Q: The target is a bacterial phosphoribosyl-AMP cyclohydrolase: MSSEIITREEIGAVQRQWGDGVVAIGKTLDKREECERAAWDHVNGLYGYDIGPVLFKPTMTVEVPFRDTAESAVAYFIGGNQKYPEDHGFALNQWQKVRFENNQVIEGNQAFAQGVYYFSGADGKETPVVYTFGYVRDEAGNIKINVHHSSLFPSLHSID

The starting design is a 64-residue minibinder: MSERELLQAVIYGDPPKSAAPMVLPHLAPPGSDPAEVNRRYHAMTLDELKEEARRLLREEEARR

Computed backbone of the complex, before any changes:
């Protein structure tokens, strides 16, 4: 791994790229070949499956909660993979924007961000989701996700 | 979050309609076409989503 310290600006850029990637996937809802390409570009571009283990628990997974391969991560984002029949394509909801709030811990070539990200729908309303990302710098100098845990915002499910 | 808790959140919590795939993952059978599933969510009103959630909750309770 590179010895360069990960910066807050680099984390911000990766978070924007992640949100833009999710939005881009949703725009391809009706063109499956483009959808698959967009999802593979998103996962290969941002997640470090090719350089080491990735610890990924997507928000909505239940039966196979951890997505330990790039294929299983792509399946979560776009569905349509018979190995993961629970997946409905989280990115195919055609999200319009993802806005991040976070707190960051930077330890050289490893960083973490934790907070709330807000998914905007076509109705203009935001859905809050809590996240933790871990980031590493690869040998080419790119920032890759090696930890991603996401869960529903706690107050969403309160029943009184 | 359990199936029951998600269904109750839709019925009583009044989520944005656009949150449907985060609250009602059970609206589609396993292996469904993802484009059709997502078009179905987009076609529903929040009231329709709540009614579907009530139906699913009754089915979940009948399995107990």
């Amino acid at each position: 791994m590179s010895s360069e310290i990960i910066t807050r600006e680099e984390i911000g850029a990766v978070q924007r790229q992640w949100g833009d990637g999710v939005v881009a996937i949703g725009k391809t809802l009706d063109k499956r070949e483009e959808c698959e390409r967009a999802a593979w570009d998103h996962v290969n571009g941002l997640y470090g499956y090719d350089i080491g283990p990735v610890l990924f628990k997507p928000t909505m997974t239940v039966e196979v909660p951890f997505r330990d391969t790039a294929e299983s991560a792509v399946a979560y984002f776009i569905g349509g993979n018979q190995k993961y029949p629970e997946d409905h394509g989280f990115a195919l909801n055609q999200w319009q924007k993802v806005r991040f709030e976070n707190n960051q811990v930077i330890e050289g070539n490893q960083a973490f961000a934790q907070g709330v990200y807000y998914f905007s729908g076509a109705d203009g309303k935001e859905t809050p989701v809590v996240y933790t990302f871990g980031y590493v710098r690869d040998e080419a100098g790119n920032i890759k996700i090696n930890v991603h845990h996401s869960s529903l915002f706690p107050s969403l499910h309160s029943i009184d | 979050m359990s199936e029951r808790e998600l269904l109750q959140a839709v019925i009583y919590g009044d989520p944005p309609k656009s949150a449907a795939p985060m609250v009602l993952p059970h609206l589609a059978p396993p292996g469904s076409d993802p484009a059709e599933v997502n078009r179905r969510y987009h076609a529903m009103t929040l009231d329709e989503l709540k009614e579907e959630a009530r139906r699913l909750l009754r089915e979940e309770e009948a399995r107990r």

How does it sit?

A: The structures and the effects of all substitutions are computed, not measured. The binder's second helix lies against target Met60, Phe90, Asn93, Trp95 and Thr127. The next loop meets target Pro85, and the third helix covers target His88 and Leu92, with binder Arg39 forming a salt bridge to target Asp30.

Q: What does binder Pro21 to His do?

A: It is predicted to strengthen binding greatly, and this mutant becomes the current lead. Both side chains pack on target Asn93 from the second helix. Elsewhere, the backbones of binder Lys17 and Ser18 gain hydrogen bonds to target Asp123, and binder Ala9 meets target Leu156, while binder Met1 loses its contacts. Removing proline may let the helix settle differently.

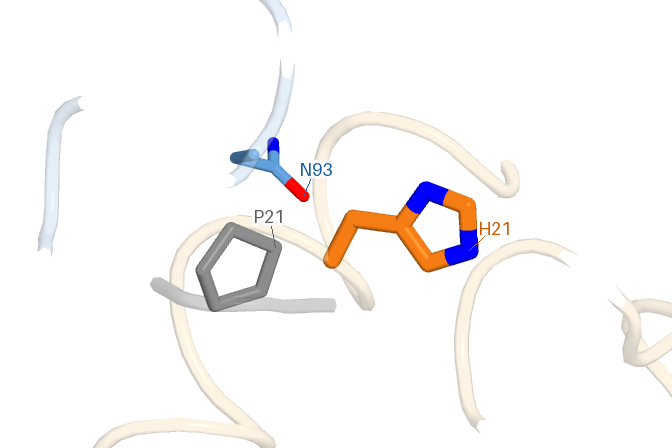
Pro21 to His beside target Asn93, with the old binder laid onto the new pose, the old side chain gray, the new orange and target residues blue. Throughout, dashed lines are the polar contacts of just the one model drawn; some don't hold up in repeat predictions, and the text doesn't count them.

Q: And Ser18 to Gln, in the same helix?

A: Predicted affinity is higher, so the substitution joins the current lead. Serine hydrogen-bonds to target Asp123. Glutamine instead hydrogen-bonds to target Asn93 and the Ala122 backbone, and packs on Trp95 and Gly121. Its long, neutral amide seems to reach partners that serine cannot. Binder His21 also gains a hydrogen bond to target Asn93.

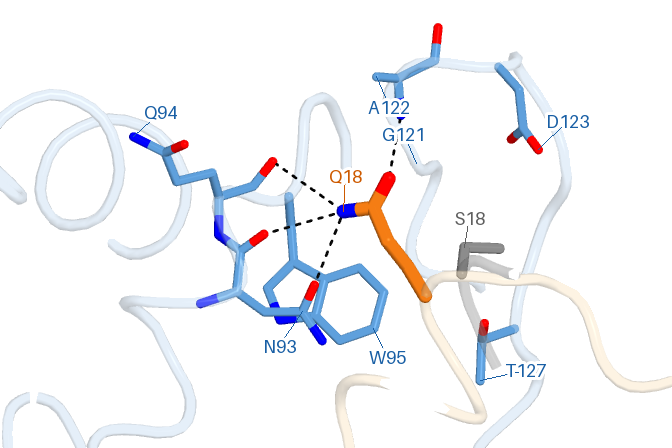
Ser18 to Gln, with target Asn93, Trp95, Gly121, Ala122 and Asp123.

Q: What about Asn38 to Ser, in the third helix?

A: The predicted effect is neutral, and asparagine stays. Serine trades a hydrogen bond to the target's His88 backbone for one to its Leu92 backbone, still packs on Leu92 and adds Leu29. The exchange appears to be even.

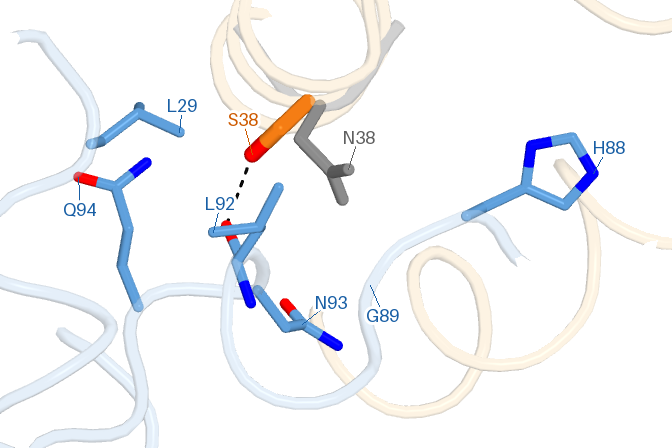
Asn38 to Ser, with target Leu29, His88 and Leu92.

Q: How does His26 to Phe fare?

A: Predicted affinity is about the same, so the current lead stands. In the second helix, histidine packs on target Met60, while phenylalanine also reaches Tyr76, Glu86, Asp87 and His88. Those added neighbors are largely polar, which may limit what a hydrophobic ring gains.

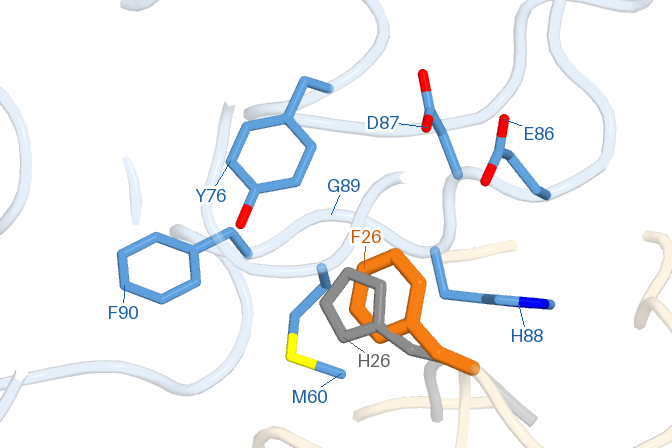
His26 to Phe, with target Met60, Tyr76, Glu86, Asp87 and His88.

Q: And Asp14 to Val, in the loop before the second helix?

A: It is predicted to weaken binding severely and is dropped. Aspartate's backbone hydrogen-bonds to target Asp160. The valine mutant cannot be placed reliably on the target, so its contacts are unknown. A branched side chain may disfavor the loop's shape.

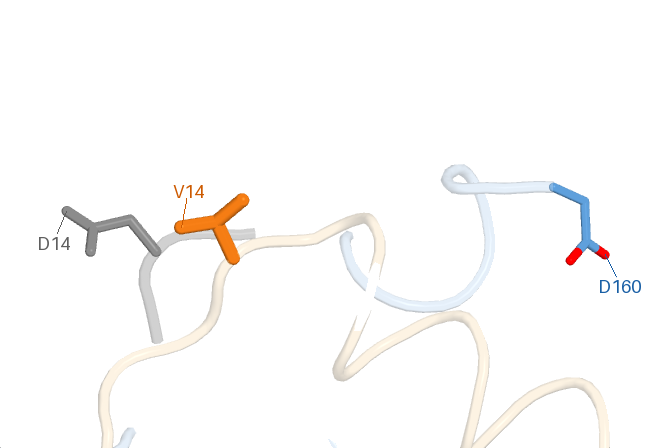
Asp14 to Val, with target Asp160.

Q: What of Pro16 to Ala, in that loop?

A: Predicted binding is essentially unchanged, and proline remains. Both residues pack on target Lys125, suggesting that this contact does not need the rigid ring.

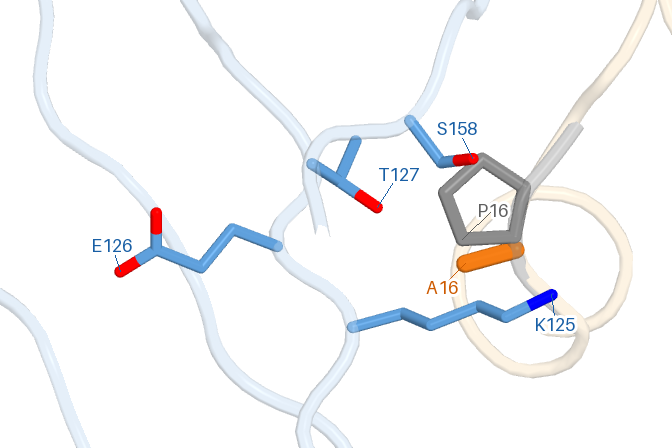
Pro16 to Ala, with target Lys125, Glu126 and Thr127.

Q: What happens with Ala19 to Tyr?

A: The predicted effect is negative, so alanine stays. From the second helix, alanine packs on target Thr127 and hydrogen-bonds to it through the backbone. Tyrosine keeps the packing and reaches target Leu156 but loses the bond, perhaps because its bulk holds the helix away.

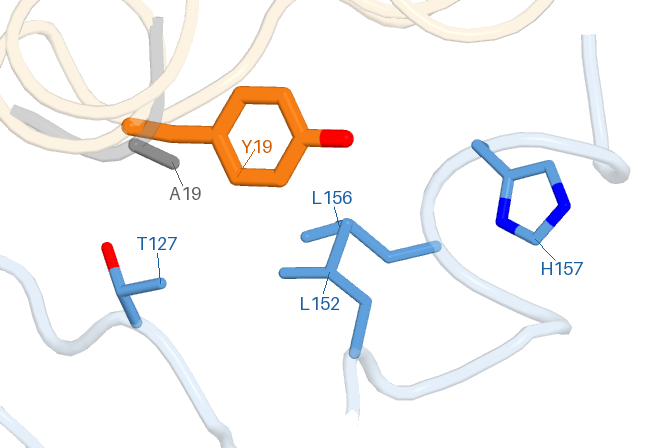
Ala19 to Tyr, with target Thr127 and Leu156.

Q: And Leu6 to Ala, in the first helix?

A: This is predicted to diminish binding and is not kept. Leucine only grazes target Leu152, and alanine makes no lasting contact. So small a loss hardly explains the result; leucine may also support the binder's own fold.

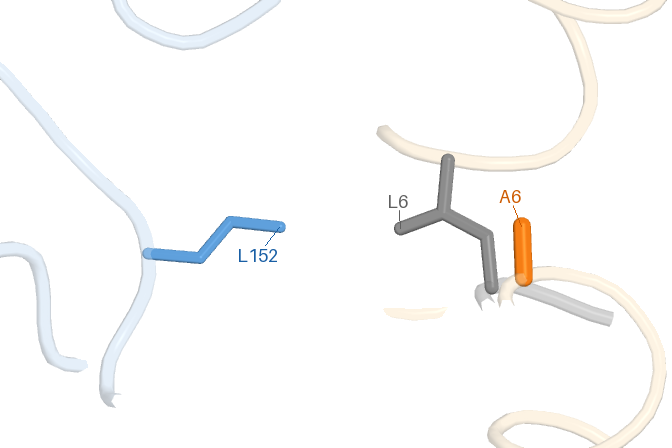
Leu6 to Ala, with target Leu152.

Q: What about Leu6 to Phe?

A: Predicted affinity is much lower, and leucine stays. Phenylalanine turns the faint contact into packing on target Met60 and Leu152, but binder Gln18 loses its hydrogen bond to the target's Ala122 backbone. With both a smaller and a larger residue faring worse, leucine's size and shape may be what seats the binder well.

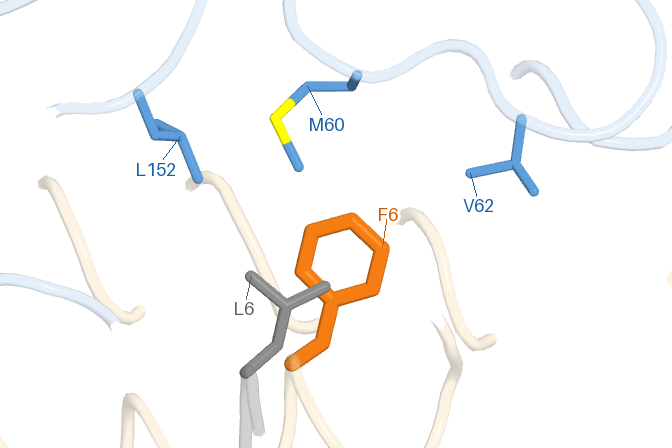
Leu6 to Phe, with target Met60, Val62 and Leu152.

Q: How does Pro34 to Glu do, in the third helix?

A: The predicted effect is strongly negative, so it is discarded. Proline packs on target Gly79, Gly80 and His88. Glutamate loses Gly80, and binder Pro25 loses its backbone hydrogen bond to target His88. A compact ring probably suits this glycine-lined surface better than a flexible, charged side chain.

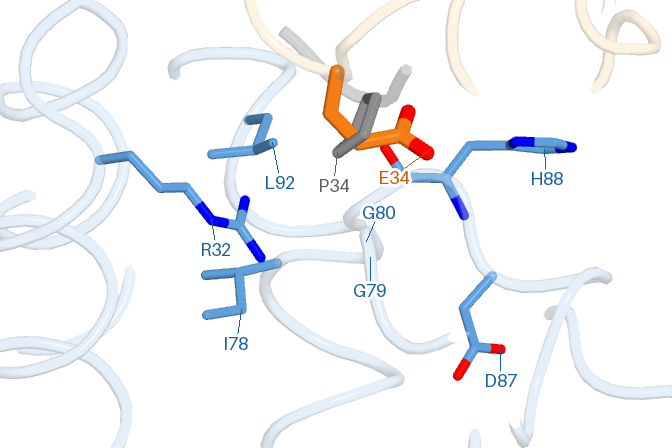
Pro34 to Glu, with target Gly79, Gly80 and His88.

Q: And Gln18 to Asp?

A: It is predicted to weaken binding, and glutamine is retained. Aspartate keeps the backbone hydrogen bond to target Asn93 and the packing on Trp95, and bonds to the Gly121 backbone. However, it loses glutamine's other hydrogen bonds and puts a negative charge near target Asp123. Shorter reach and repulsion could both contribute.

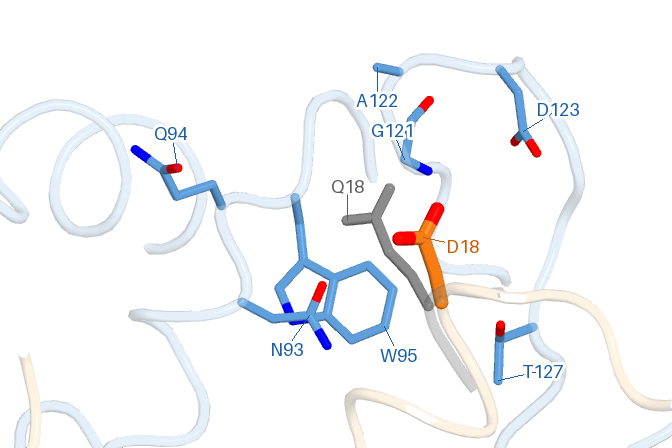
Gln18 to Asp, with target Asn93, Trp95, Gly121, Ala122 and Asp123.

Q: What does Pro25 to Ala do?

A: It is predicted to boost binding, making this mutant the current lead. Both residues hydrogen-bond through the backbone to target His88, and binder His21 loses its hydrogen bond to target Asn93, so the contacts do not explain the gain. Alanine may simply suit the second helix better, since proline lacks the amide hydrogen used in helical bonding.

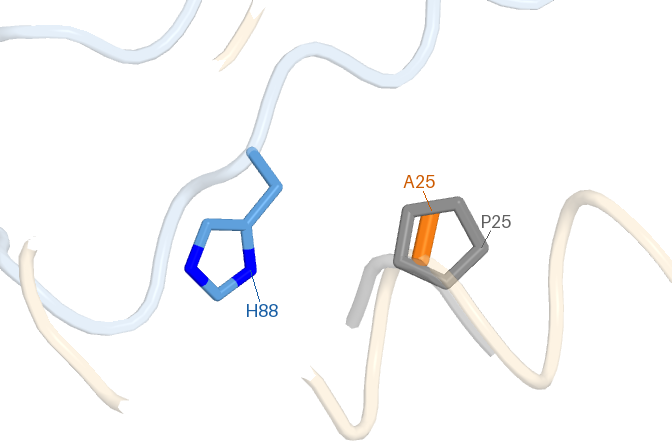
Pro25 to Ala, with target His88.

Q: What about binder Ser32 to Arg, in the loop before the third helix?

A: Predicted affinity hardly moves, and serine stays. Either residue only brushes target His88, and the new charge finds no partner.

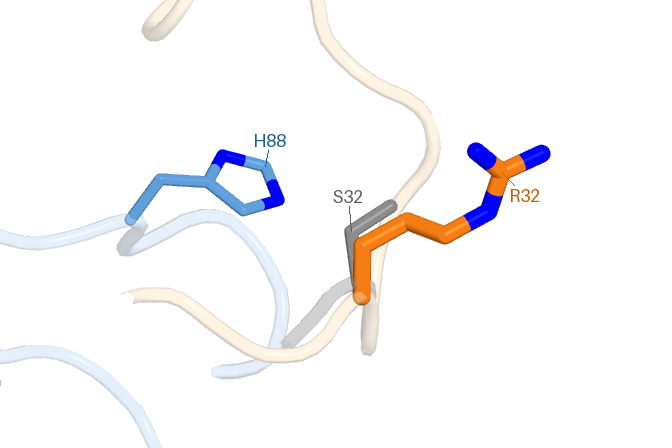
Ser32 to Arg, with target His88.

Q: And Gln8 to Leu, in the first helix?

A: The predicted effect is neutral, leaving the current lead in place. Neither side chain contacts the target consistently, so the added hydrophobicity apparently goes unused.

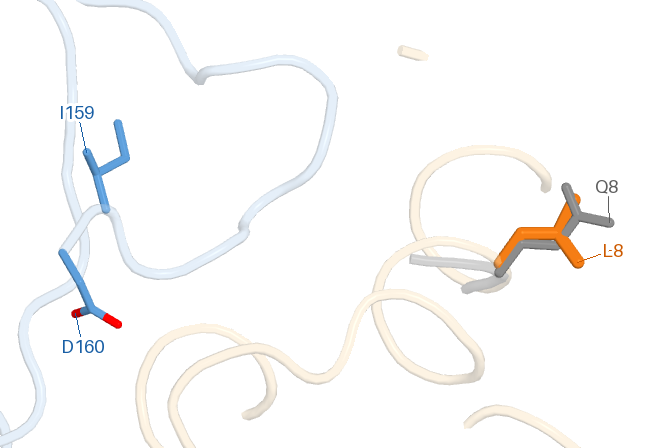
Gln8 to Leu, with target Ile159 and Asp160.

Q: How does Ala35 to Lys fare, in the third helix?

A: Predicted binding stays about level, and alanine remains. Alanine skims target Leu29, whereas lysine packs on Leu29 and Asp30. It forms no salt bridge with that aspartate, which may be why the extra reach brings no clear benefit.

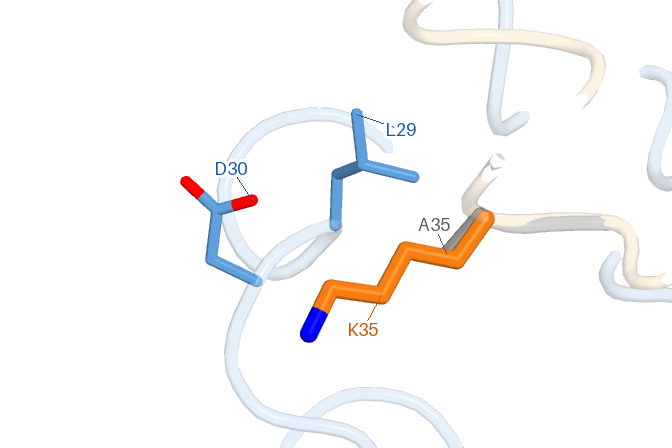
Ala35 to Lys, with target Leu29 and Asp30.

Q: And Gln8 to Met?

A: Predicted affinity is essentially unchanged, so glutamine stays. Methionine makes glancing contact with target Asp160 where glutamine has no steady partner. As with leucine, the position seems too peripheral to matter much.

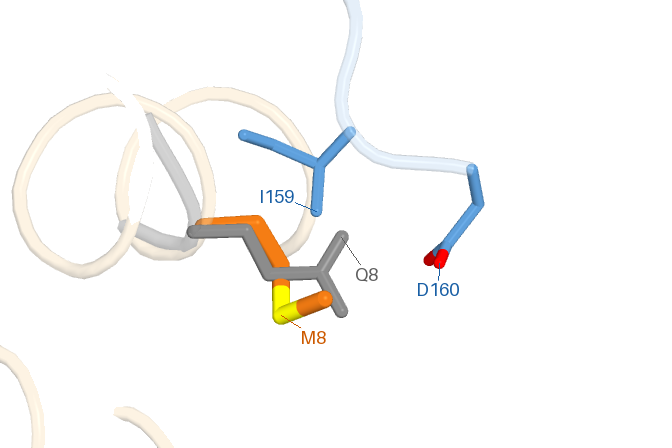
Gln8 to Met, with target Ile159 and Asp160.

Q: Which design comes out best?

A: The one combining Pro21 to His, Ser18 to Gln and Pro25 to Ala, all in the second helix. Its modelled interface is confident, and its predicted affinity is far above the starting design's.

Its sequence is: MSERELLQAVIYGDPPKQAAHMVLAHLAPPGSDPAEVNRRYHAMTLDELKEEARRLLREEEARR

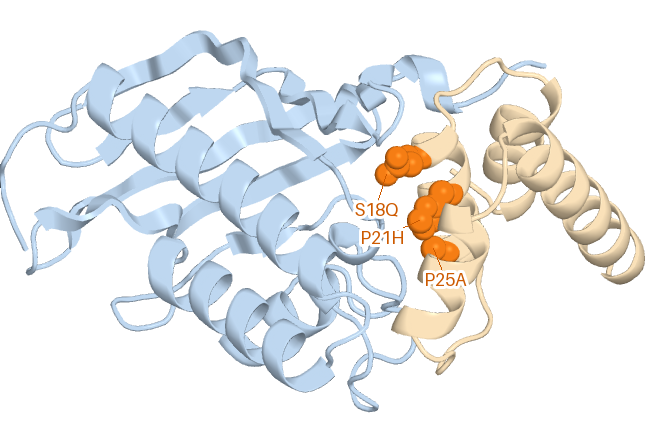
The final complex, with the target pale blue, the binder pale orange and the changed side chains as orange spheres.

Q: What does this target want from a binder?

A: The predictions favor a second helix with histidine at 21 and alanine at 25 in place of prolines. They favor a long, neutral hydrogen-bonding residue at 18, reaching target Asn93 and Ala122, and a small one at 19, against target Thr127. Leucine at 6, aspartate at 14 and proline at 34 are worth keeping.

Binder Met22 on target Met60, Phe90 and Trp95, and binder Arg39 paired with target Asp30, also carry the modelled interface, though neither is varied. Binder positions 8, 16, 26, 32, 35 and 38 tolerate the substitutions tried.

The predictions disfavor acidic side chains at 18 and 34, aromatic bulk at 6 and 19, alanine at 6 and valine at 14. Added contacts alone do not ensure higher predicted affinity, especially when existing hydrogen bonds are lost.